# A nanobody against the helical face of Vibrio chorismate mutase

A lysine projects from a helix of Vibrio chorismate mutase, between a glutamate and an aromatic patch, while a neighbouring helix mixes aliphatic and charged side chains. This is the site the nanobody addresses. All structures and binding effects here are computed, and none is measured.

Target sequence: MARQTHHLDNVIARLLRDRGLIKHEIESYLKREVYHLQPNEIAKVKKYAMHFGLDAQGKLIEEILEIRRESLIHKLTHSAIETKPLSVA

Starting nanobody: QVQLQESGGGLVQAGGSLRLSCAASGSSISNYIVGWYRQAPGKQRELVAVITRRSTDYADSVKGRFTISRDNAKNTVYLQMDSLRPEDTAVYYCNALDYTNPPSEYWGQGTQVTVSS

Folding the sequences together gives this model.
Amino acid sequence: MARQTHHLDNVIARLLRDRGLIKHEIESYLKREVYHLQPNEIAKVKKYAMHFGLDAQGKLIEEILEIRRESLIHKLTHSAIETKPLSVA
Amino acid sequence: QVQLQESGGGLVQAGGSLRLSCAASGSSISNYIVGWYRQAPGKQRELVAVITRRSTDYADSVKGRFTISRDNAKNTVYLQMDSLRPEDTAVYYCNALDYTNPPSEYWGQGTQVTVSS
């Protein structure tokens, strides 16, 4: 997780702390659940760069991360995700 | 599962306009990244416009002439094509990609756009 502090990461971190996760578990959770791109996402990002340039690639990556952050915040706030601490493998 | 249904293609004179629609059924595509691709005979399929929740982008060849938009209440994405040129002749395809985890990707059947000179 390169040196970024996004305000929604801080919201997710607070929600995870409230569920009992500690700092390294929260960092691992964010890396896995927000920042890791799946193979078809990587393919789309590469196609974006080919057609629209590297600036558009960065915008697409930011949109992917925002969608994921918002989905996680919704789940952590409104859904019964396990009452035990989340796995951070 | 999402199904995409394209409409609005047809024959139009150069300088004319068409509006393509990509109507989704099955699930909301409000968080999906939706793109319009086109494929002319003998050419590779190319991405011409894309809409996300926060932004739009266009290929240089269509910038200023095409406008992509989304109506989430109708679960539909549009491509307004103005100042059409013969080189815009192609089959136009809608693509929707859900970037939540796990991701899903869907394609429409395509709609023919023919621009006469």
């Amino acid at each position: 997780m390169a040196r970024q502090t996004h305000h929604l990461d801080n919201v997710i971190a607070r929600l995870l702390r409230d569920r009992g996760l500690i700092k390294h578990e929260i960092e691992s959770y964010l890396k896995r659940e927000v920042y890791h791109l799946q193979p078809n996402e990587i393919a789309k990002v590469k196609k974006y760069a080919m057609h629209f340039g590297l600036d558009a690639q960065g915008k697409l990556i930011e949109e992917i991360l925002e969608i994921r952050r918002e989905s996680l915040i919704h789940k952590l706030t409104h859904s019964a995700i396990e009452t035990k601490p989340l796995s951070v493998a | 599962q999402v199904q995409l249904q394209e409409s609005g293609g047809g024959l139009v004179q150069a300088g004319g306009s068409l509006r393509l629609s990509c109507a989704a059924s099955g699930s909301s595509i409000s968080n999906y990244i939706v793109g319009w691709y086109r494929q002319a005979p003998g050419k590779q399929r190319e991405l011409v416009a894309v809409i996300t929740r926060r932004s739009t982008d266009y290929a240089d060849s269509v910038k200023g002439r095409f406008t992509i938009s989304r109506d989430n209440a109708k679960n539909t994405v549009y491509l307004q094509m103005d100042s059409l040129r013969p080189e815009d002749t192609a089959v136009y395809y809608c693509n929707a990609l859900d970037y939540t985890n796990p991701p899903s990707e869907y394609w429409g059947q395509g709609t023919q756009v023919t621009v006469s000179s």

Numbering is sequential along each chain, with no antibody scheme. In the starting model, binder Tyr37, Asn95, Leu97 and Glu105 surround that lysine, target Lys44. The binder's CDR2 loop stretches from target Tyr48 and Phe52 to Glu63, Glu66 and Glu70. Each mutant is built from and compared with the reference, the best design so far.

## Charged contacts and the CDR3 loop

Mutant: E105R; predicted classification: affinity-reducing. Binder Glu105 forms a salt bridge with target Lys44, and with arginine there the complex cannot be modelled confidently. The likely cause is that an attractive pair becomes two neighbouring positive charges.

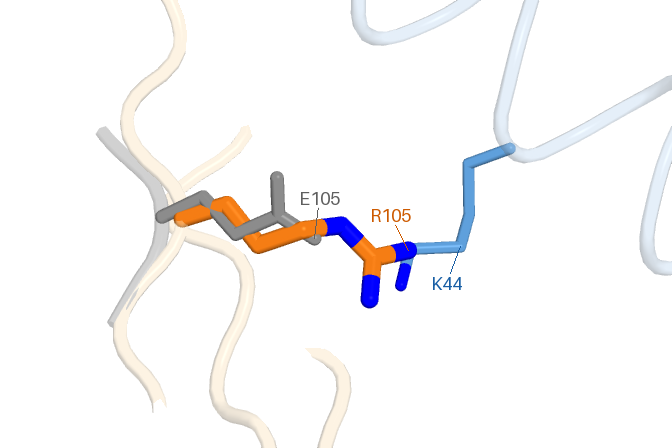
E105R laid onto the reference pose near target Lys44, with the old side chain gray, the new one orange and the target's residues blue. Here and below, any dashes link polar atoms that lie close in one sampled model; the description keeps to bonds found in a majority of the models.

Summary for Y99E/N101S: a predicted setback. Binder Tyr99 rests against target Glu41 and Ile64 and makes a backbone hydrogen bond to Arg68, while binder Asn101 only grazes target Glu33 and Gln38. The mutant has no reliable placement. An acid beside Glu41 is a plausible culprit, though the edits are not separated.

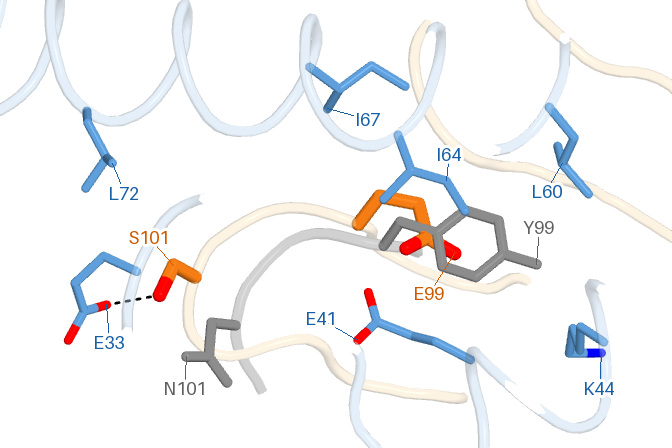
Y99E/N101S among target residues including Glu33, Glu41, Lys44 and Ile64.

Predicted affinity annotation (P103Y): a decline from the reference. Binder Pro103 sits against target Gln38 and Glu41. Tyrosine leaves the binding geometry uncertain, perhaps because its large ring does not fit where the loop runs close to the target.

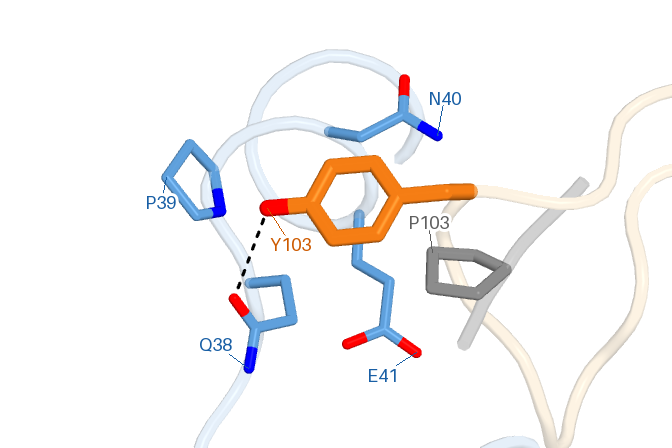
P103Y beside target Gln38, Pro39, Asn40 and Glu41.

Following R53G/Y58P, the binder is expected to hold the target less tightly. Glycine removes the side chain that pairs binder Arg53 with target Glu70. Binder Tyr58 hardly reaches target Phe52, but proline there could distort the backbone. No dependable pose emerges, and either edit may be responsible.

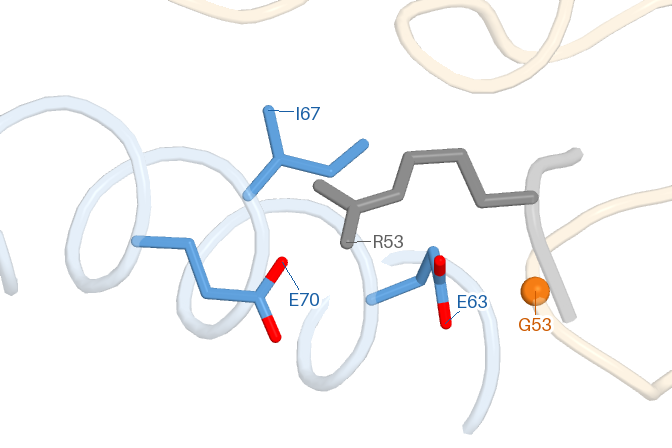
R53G with target Glu63, Ile67 and Glu70.

It would seem that S55T/Y99D leaves predicted affinity lower. Binder Ser55 only skims target Lys59 and Glu63, whereas aspartate at 99 again replaces an aromatic ring with an acid near target Glu41. The model cannot place this mutant with confidence. Repulsion and lost packing would fit both acidic substitutions, although neither is tested alone.

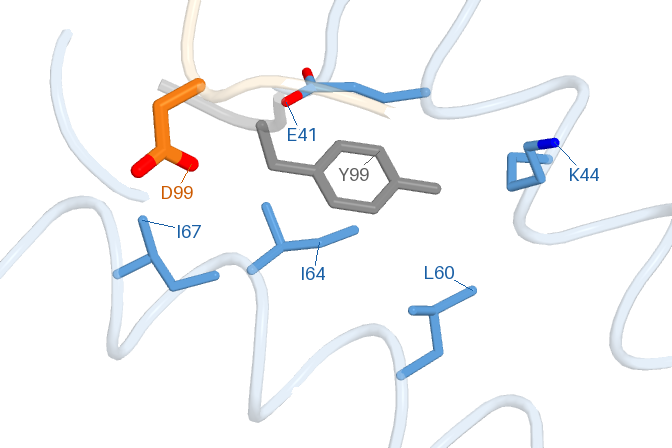
Y99D laid onto the reference pose, with target Glu41, Lys44, Leu60, Ile64 and Ile67.

Mutant: A59Q/Y99W; predicted classification: strongly affinity-enhancing. Binder Trp99 keeps the packing against target Glu41 and Ile64 and extends it to Lys44, though the backbone bond to Arg68 drops out. Binder Gln59 stays peripheral, brushing target His51 as well as Phe52. Nearby, binder Asn101 gains a hydrogen bond to the backbone of target Glu33 and contact with Arg68. The broader indole ring plausibly covers this surface better, but the gain belongs to the pair. Both edits carry forward as the reference.

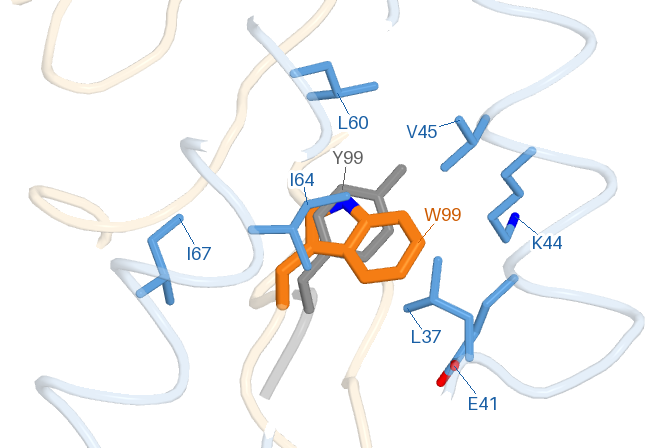
Y99W among target residues including Glu41, Lys44, Val45 and Ile64.

## Target Lys44 and the acidic helix

Summary for E105P: a large predicted setback. The salt bridge from binder Glu105 to target Lys44 is no longer possible, and no trustworthy pose remains. Proline may also strain the backbone, but loss of the acid is what it shares with the earlier arginine.

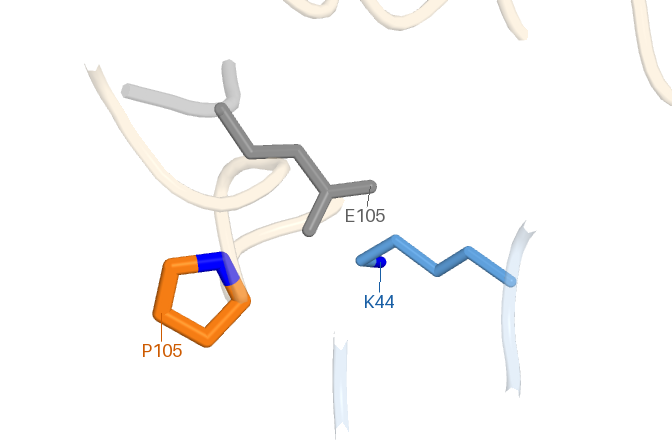
E105P laid onto the reference pose beside target Lys44.

Predicted affinity annotation (T52Y): a steep decline from the reference. Binder Thr52 tucks against target Glu63, and the tyrosine mutant cannot be positioned reliably. There is probably too little room between CDR2 and the helix for an aromatic ring.

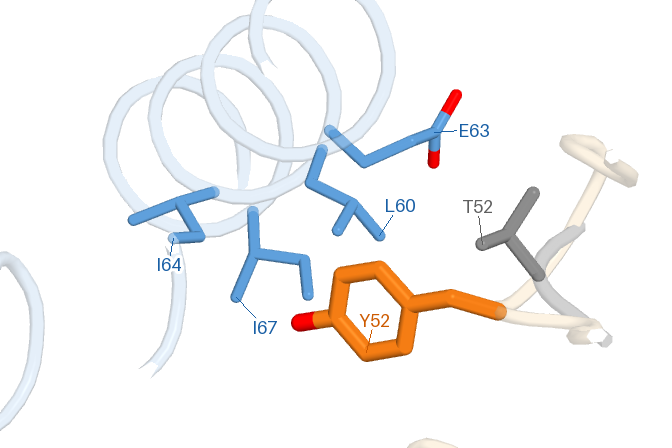
T52Y facing target Leu60, Glu63, Ile64 and Ile67.

Following R53W, the nanobody is predicted to bind less tightly. In the reference, binder Arg53 forms salt bridges with target Glu66 and Glu70. Tryptophan instead lies on target Ile67 and makes a backbone hydrogen bond to Glu63. Binder Arg54 picks up Glu70 and binder Ser55 bonds to Glu63, but binder Thr52 and Asn101 lose their contacts. The rearrangement apparently fails to make up for removing a positive charge from an acidic surface.

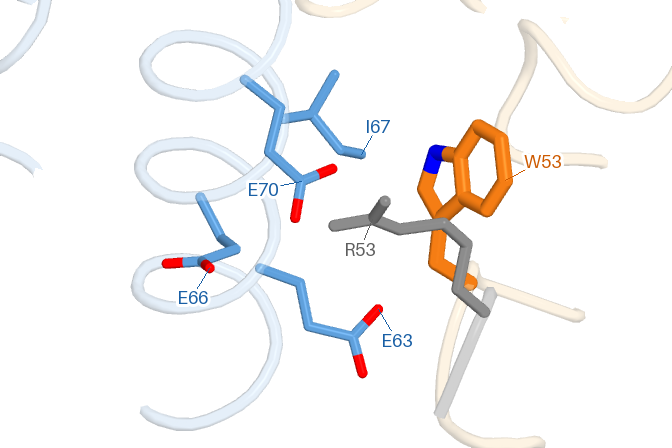
R53W with target Glu63, Glu66, Ile67 and Glu70.

It would seem that T100V leaves computed affinity much lower. Threonine and valine at binder position 100 both touch target Ser71, so the differences lie elsewhere. Binder Arg53 gains packing with target Ile67, and binder Asn95 and Trp99 gain hydrogen bonds to target Tyr48 and Arg68, respectively. However, binder Asn101 loses its hold on target Glu33 and Arg68. Since valine swaps a hydroxyl for a methyl, that hydroxyl may help maintain the loop's shape.

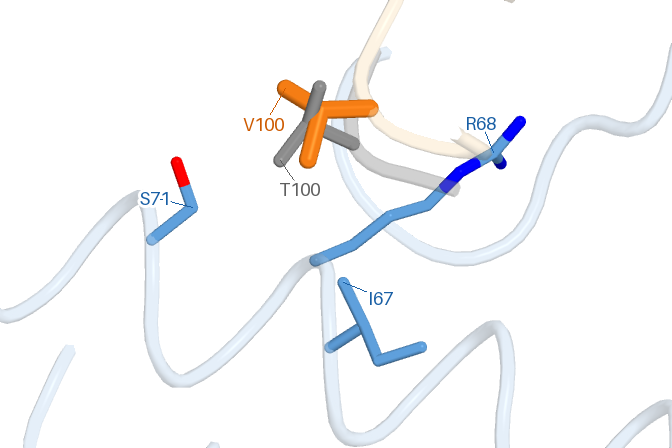
T100V beside target Ile67, Arg68 and Ser71.

## The aromatic patch

Mutant: D57Y/E105K; predicted classification: strongly affinity-reducing. Binder Asp57 hydrogen-bonds to target Tyr48 and lies against both Tyr48 and Phe52. Tyrosine may crowd those rings, while binder Lys105 reverses the charge facing target Lys44. The mutant's pose is unresolved, and the loss cannot be assigned to one edit.

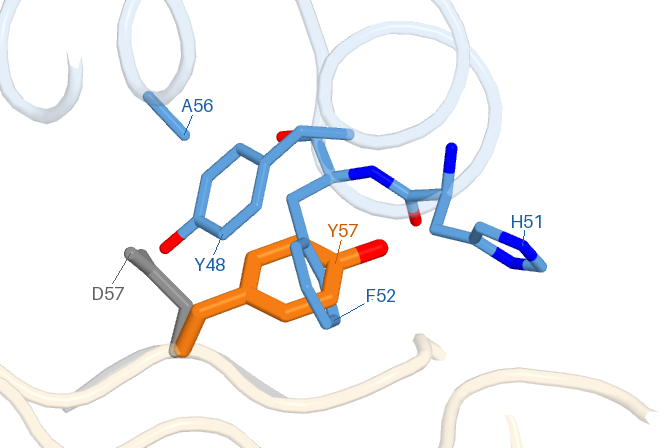
D57Y laid onto the reference pose, with target Tyr48, His51, Phe52 and Ala56.

Summary for D57N: a predicted improvement. Binder Asn57 retains the hydrogen bond to target Tyr48 and the contact with Phe52, though it no longer packs against Tyr48. Binder Arg53 gains contact with target Ile67, and binder Thr52 leaves target Glu63. A neutral amide probably costs less to bury beside aromatic rings than a carboxylate does. The edit joins the reference.

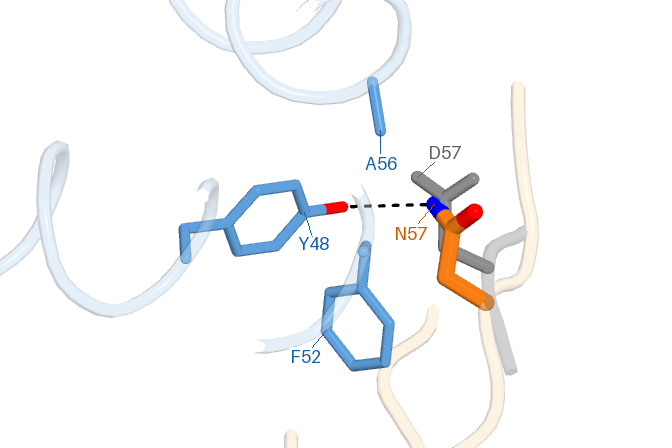
D57N beside target Tyr48, Phe52 and Ala56.

## CDR3 and its surroundings

Predicted affinity annotation (P102I): a sharp decline from the reference. Neither proline nor isoleucine at binder position 102 keeps in contact with the target. Yet binder Asn101 loses its hydrogen bonds to the backbone of target Arg32 and Glu33, and binder Arg53 loses target Glu66, although binder Leu97 gains packing on target Lys44. Proline's restricted backbone likely holds its neighbour in position.

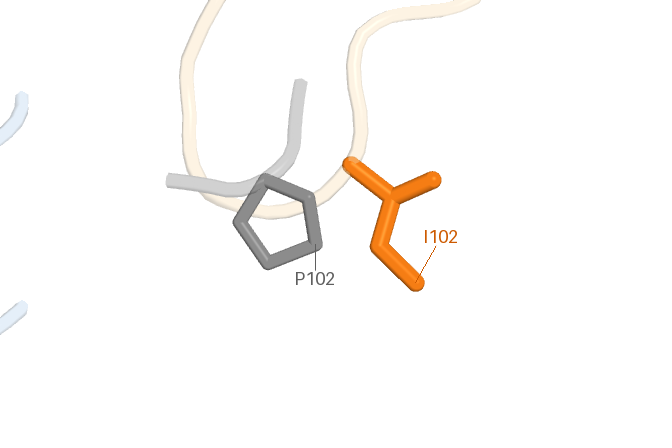
P102I, with no target residue close enough to be drawn.

Following N31G/D98W, the nanobody is expected to bind about as tightly as the reference. Binder position 31 only grazes target Ile67 before and after, while Trp98 turns the aspartate's glancing contact with Ile67 into packing. Binder Thr52 regains target Glu63, but binder Asn101 loses its bond to the target Glu33 backbone. Gains and losses may cancel, and neither edit is kept.

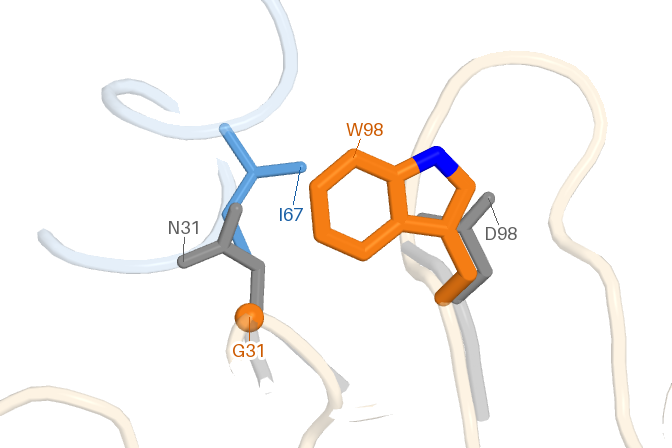
N31G/D98W near target Ile67.

It would seem that P103A leaves predicted affinity much higher. Binder Ala103 still lies against target Glu41 and adds a backbone hydrogen bond to it. Alanine has the backbone NH that proline lacks, without the bulk of tyrosine, which could explain both results at this position. Binder Leu97 also gains packing on target Lys44, and binder Trp99 and Asn101 gain hydrogen bonds to target Arg68 and Glu33, respectively. Binder Arg53 lets go of target Ile67. This mutant becomes the reference.

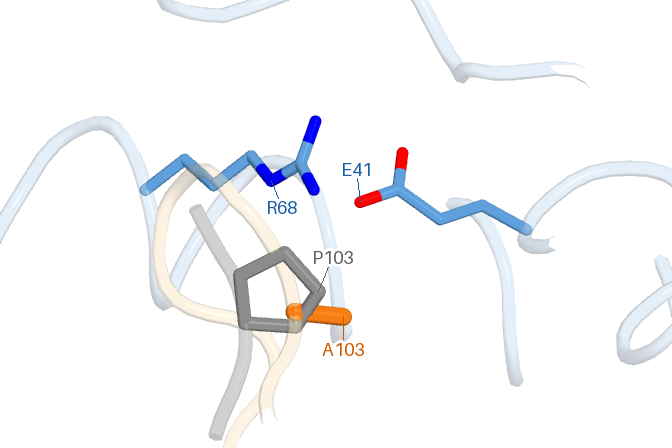
P103A with target Glu41 and Arg68.

## CDR2 across the helices

Here is the takeaway for R53N: predicted binding deteriorates sharply. Binder Asn53 preserves the backbone hydrogen bond to target Glu63 but cannot replace arginine's salt bridges to Glu66 and Glu70. Binder Thr52 regains packing on Glu63, while binder Ile33 loses target Leu60. Together with the tryptophan result, this suggests that the position needs positive charge and reach.

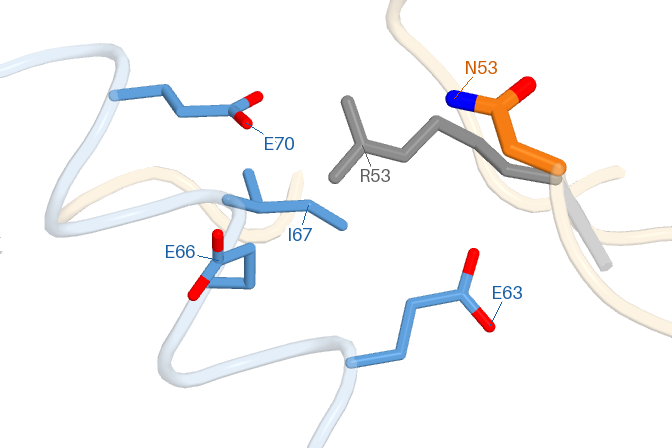
R53N facing target Glu63, Glu66, Ile67 and Glu70.

Mutant: N57W; predicted classification: strongly affinity-reducing. Binder Asn57 bonds to target Tyr48 while resting on Phe52, and tryptophan yields no convincing arrangement of the complex. Although the surroundings are aromatic, the space is probably too small for an indole.

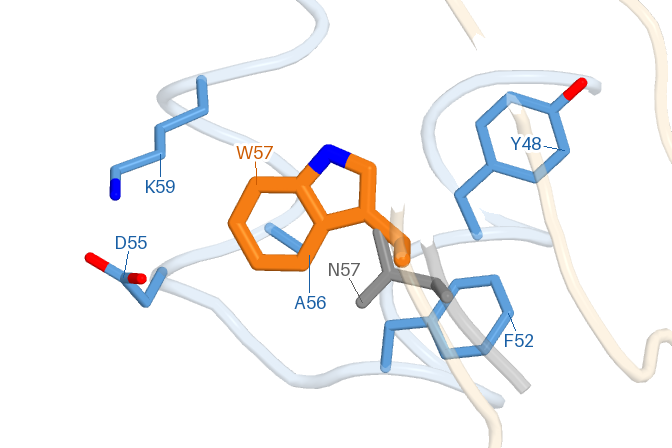
N57W among target Tyr48, Phe52, Asp55, Ala56 and Lys59.

Summary for N57I: a large predicted setback. Isoleucine is much closer in size to binder Asn57, but its branched, nonpolar side chain cannot hydrogen-bond to target Tyr48. The pose is again uncertain, suggesting that polarity and shape matter here as well as size.

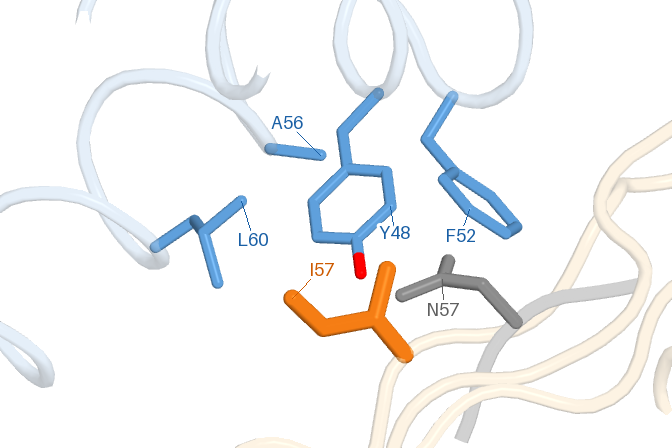
N57I with target Tyr48, Phe52, Ala56 and Leu60.

## The whole interface

The best design carries D57N/A59Q/Y99W/P103A. It is predicted to bind far better than the starting nanobody, and its interface is modelled with confidence.

Final nanobody: QVQLQESGGGLVQAGGSLRLSCAASGSSISNYIVGWYRQAPGKQRELVAVITRRSTNYQDSVKGRFTISRDNAKNTVYLQMDSLRPEDTAVYYCNALDWTNPASEYWGQGTQVTVSS

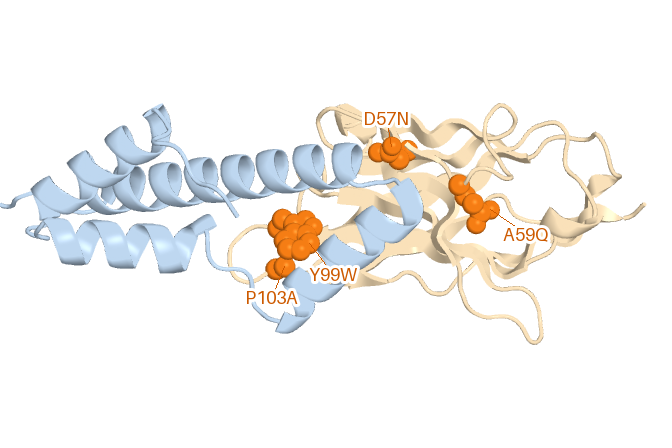
The final complex, with the target pale blue, the binder pale orange and the side chains that differ from the start as orange spheres.

In the binder's CDR3, the predictions favor an acid at 105 to pair with target Lys44, and a small residue with a free backbone NH at 103 beside target Glu41. They also favor tryptophan at 99, spanning target Glu41, Lys44, Val45 and Ile64, although its benefit is seen only together with Gln59. Binder Thr100 and Pro102 appear to support Asn101 as it reaches target Arg32, Glu33 and Arg68.

In CDR2, they favor arginine at 53 for target Glu66 and Glu70, a compact residue at 52 beside target Glu63, and a small neutral amide at 57 to bond with target Tyr48. Binder Ile33, Leu47 and Val50 supply hydrophobic packing, and Arg54 pairs with target Glu66, but these positions are untested.

The predictions argue against bulky rings at 52, 57 and 103, a nonpolar side chain at 57, loss of the charges at 53 and 105, and probably acids at 99. Even modest edits at 100 and 102 call for care, because a residue with little direct contact may shape the loop that presents its neighbours to the target.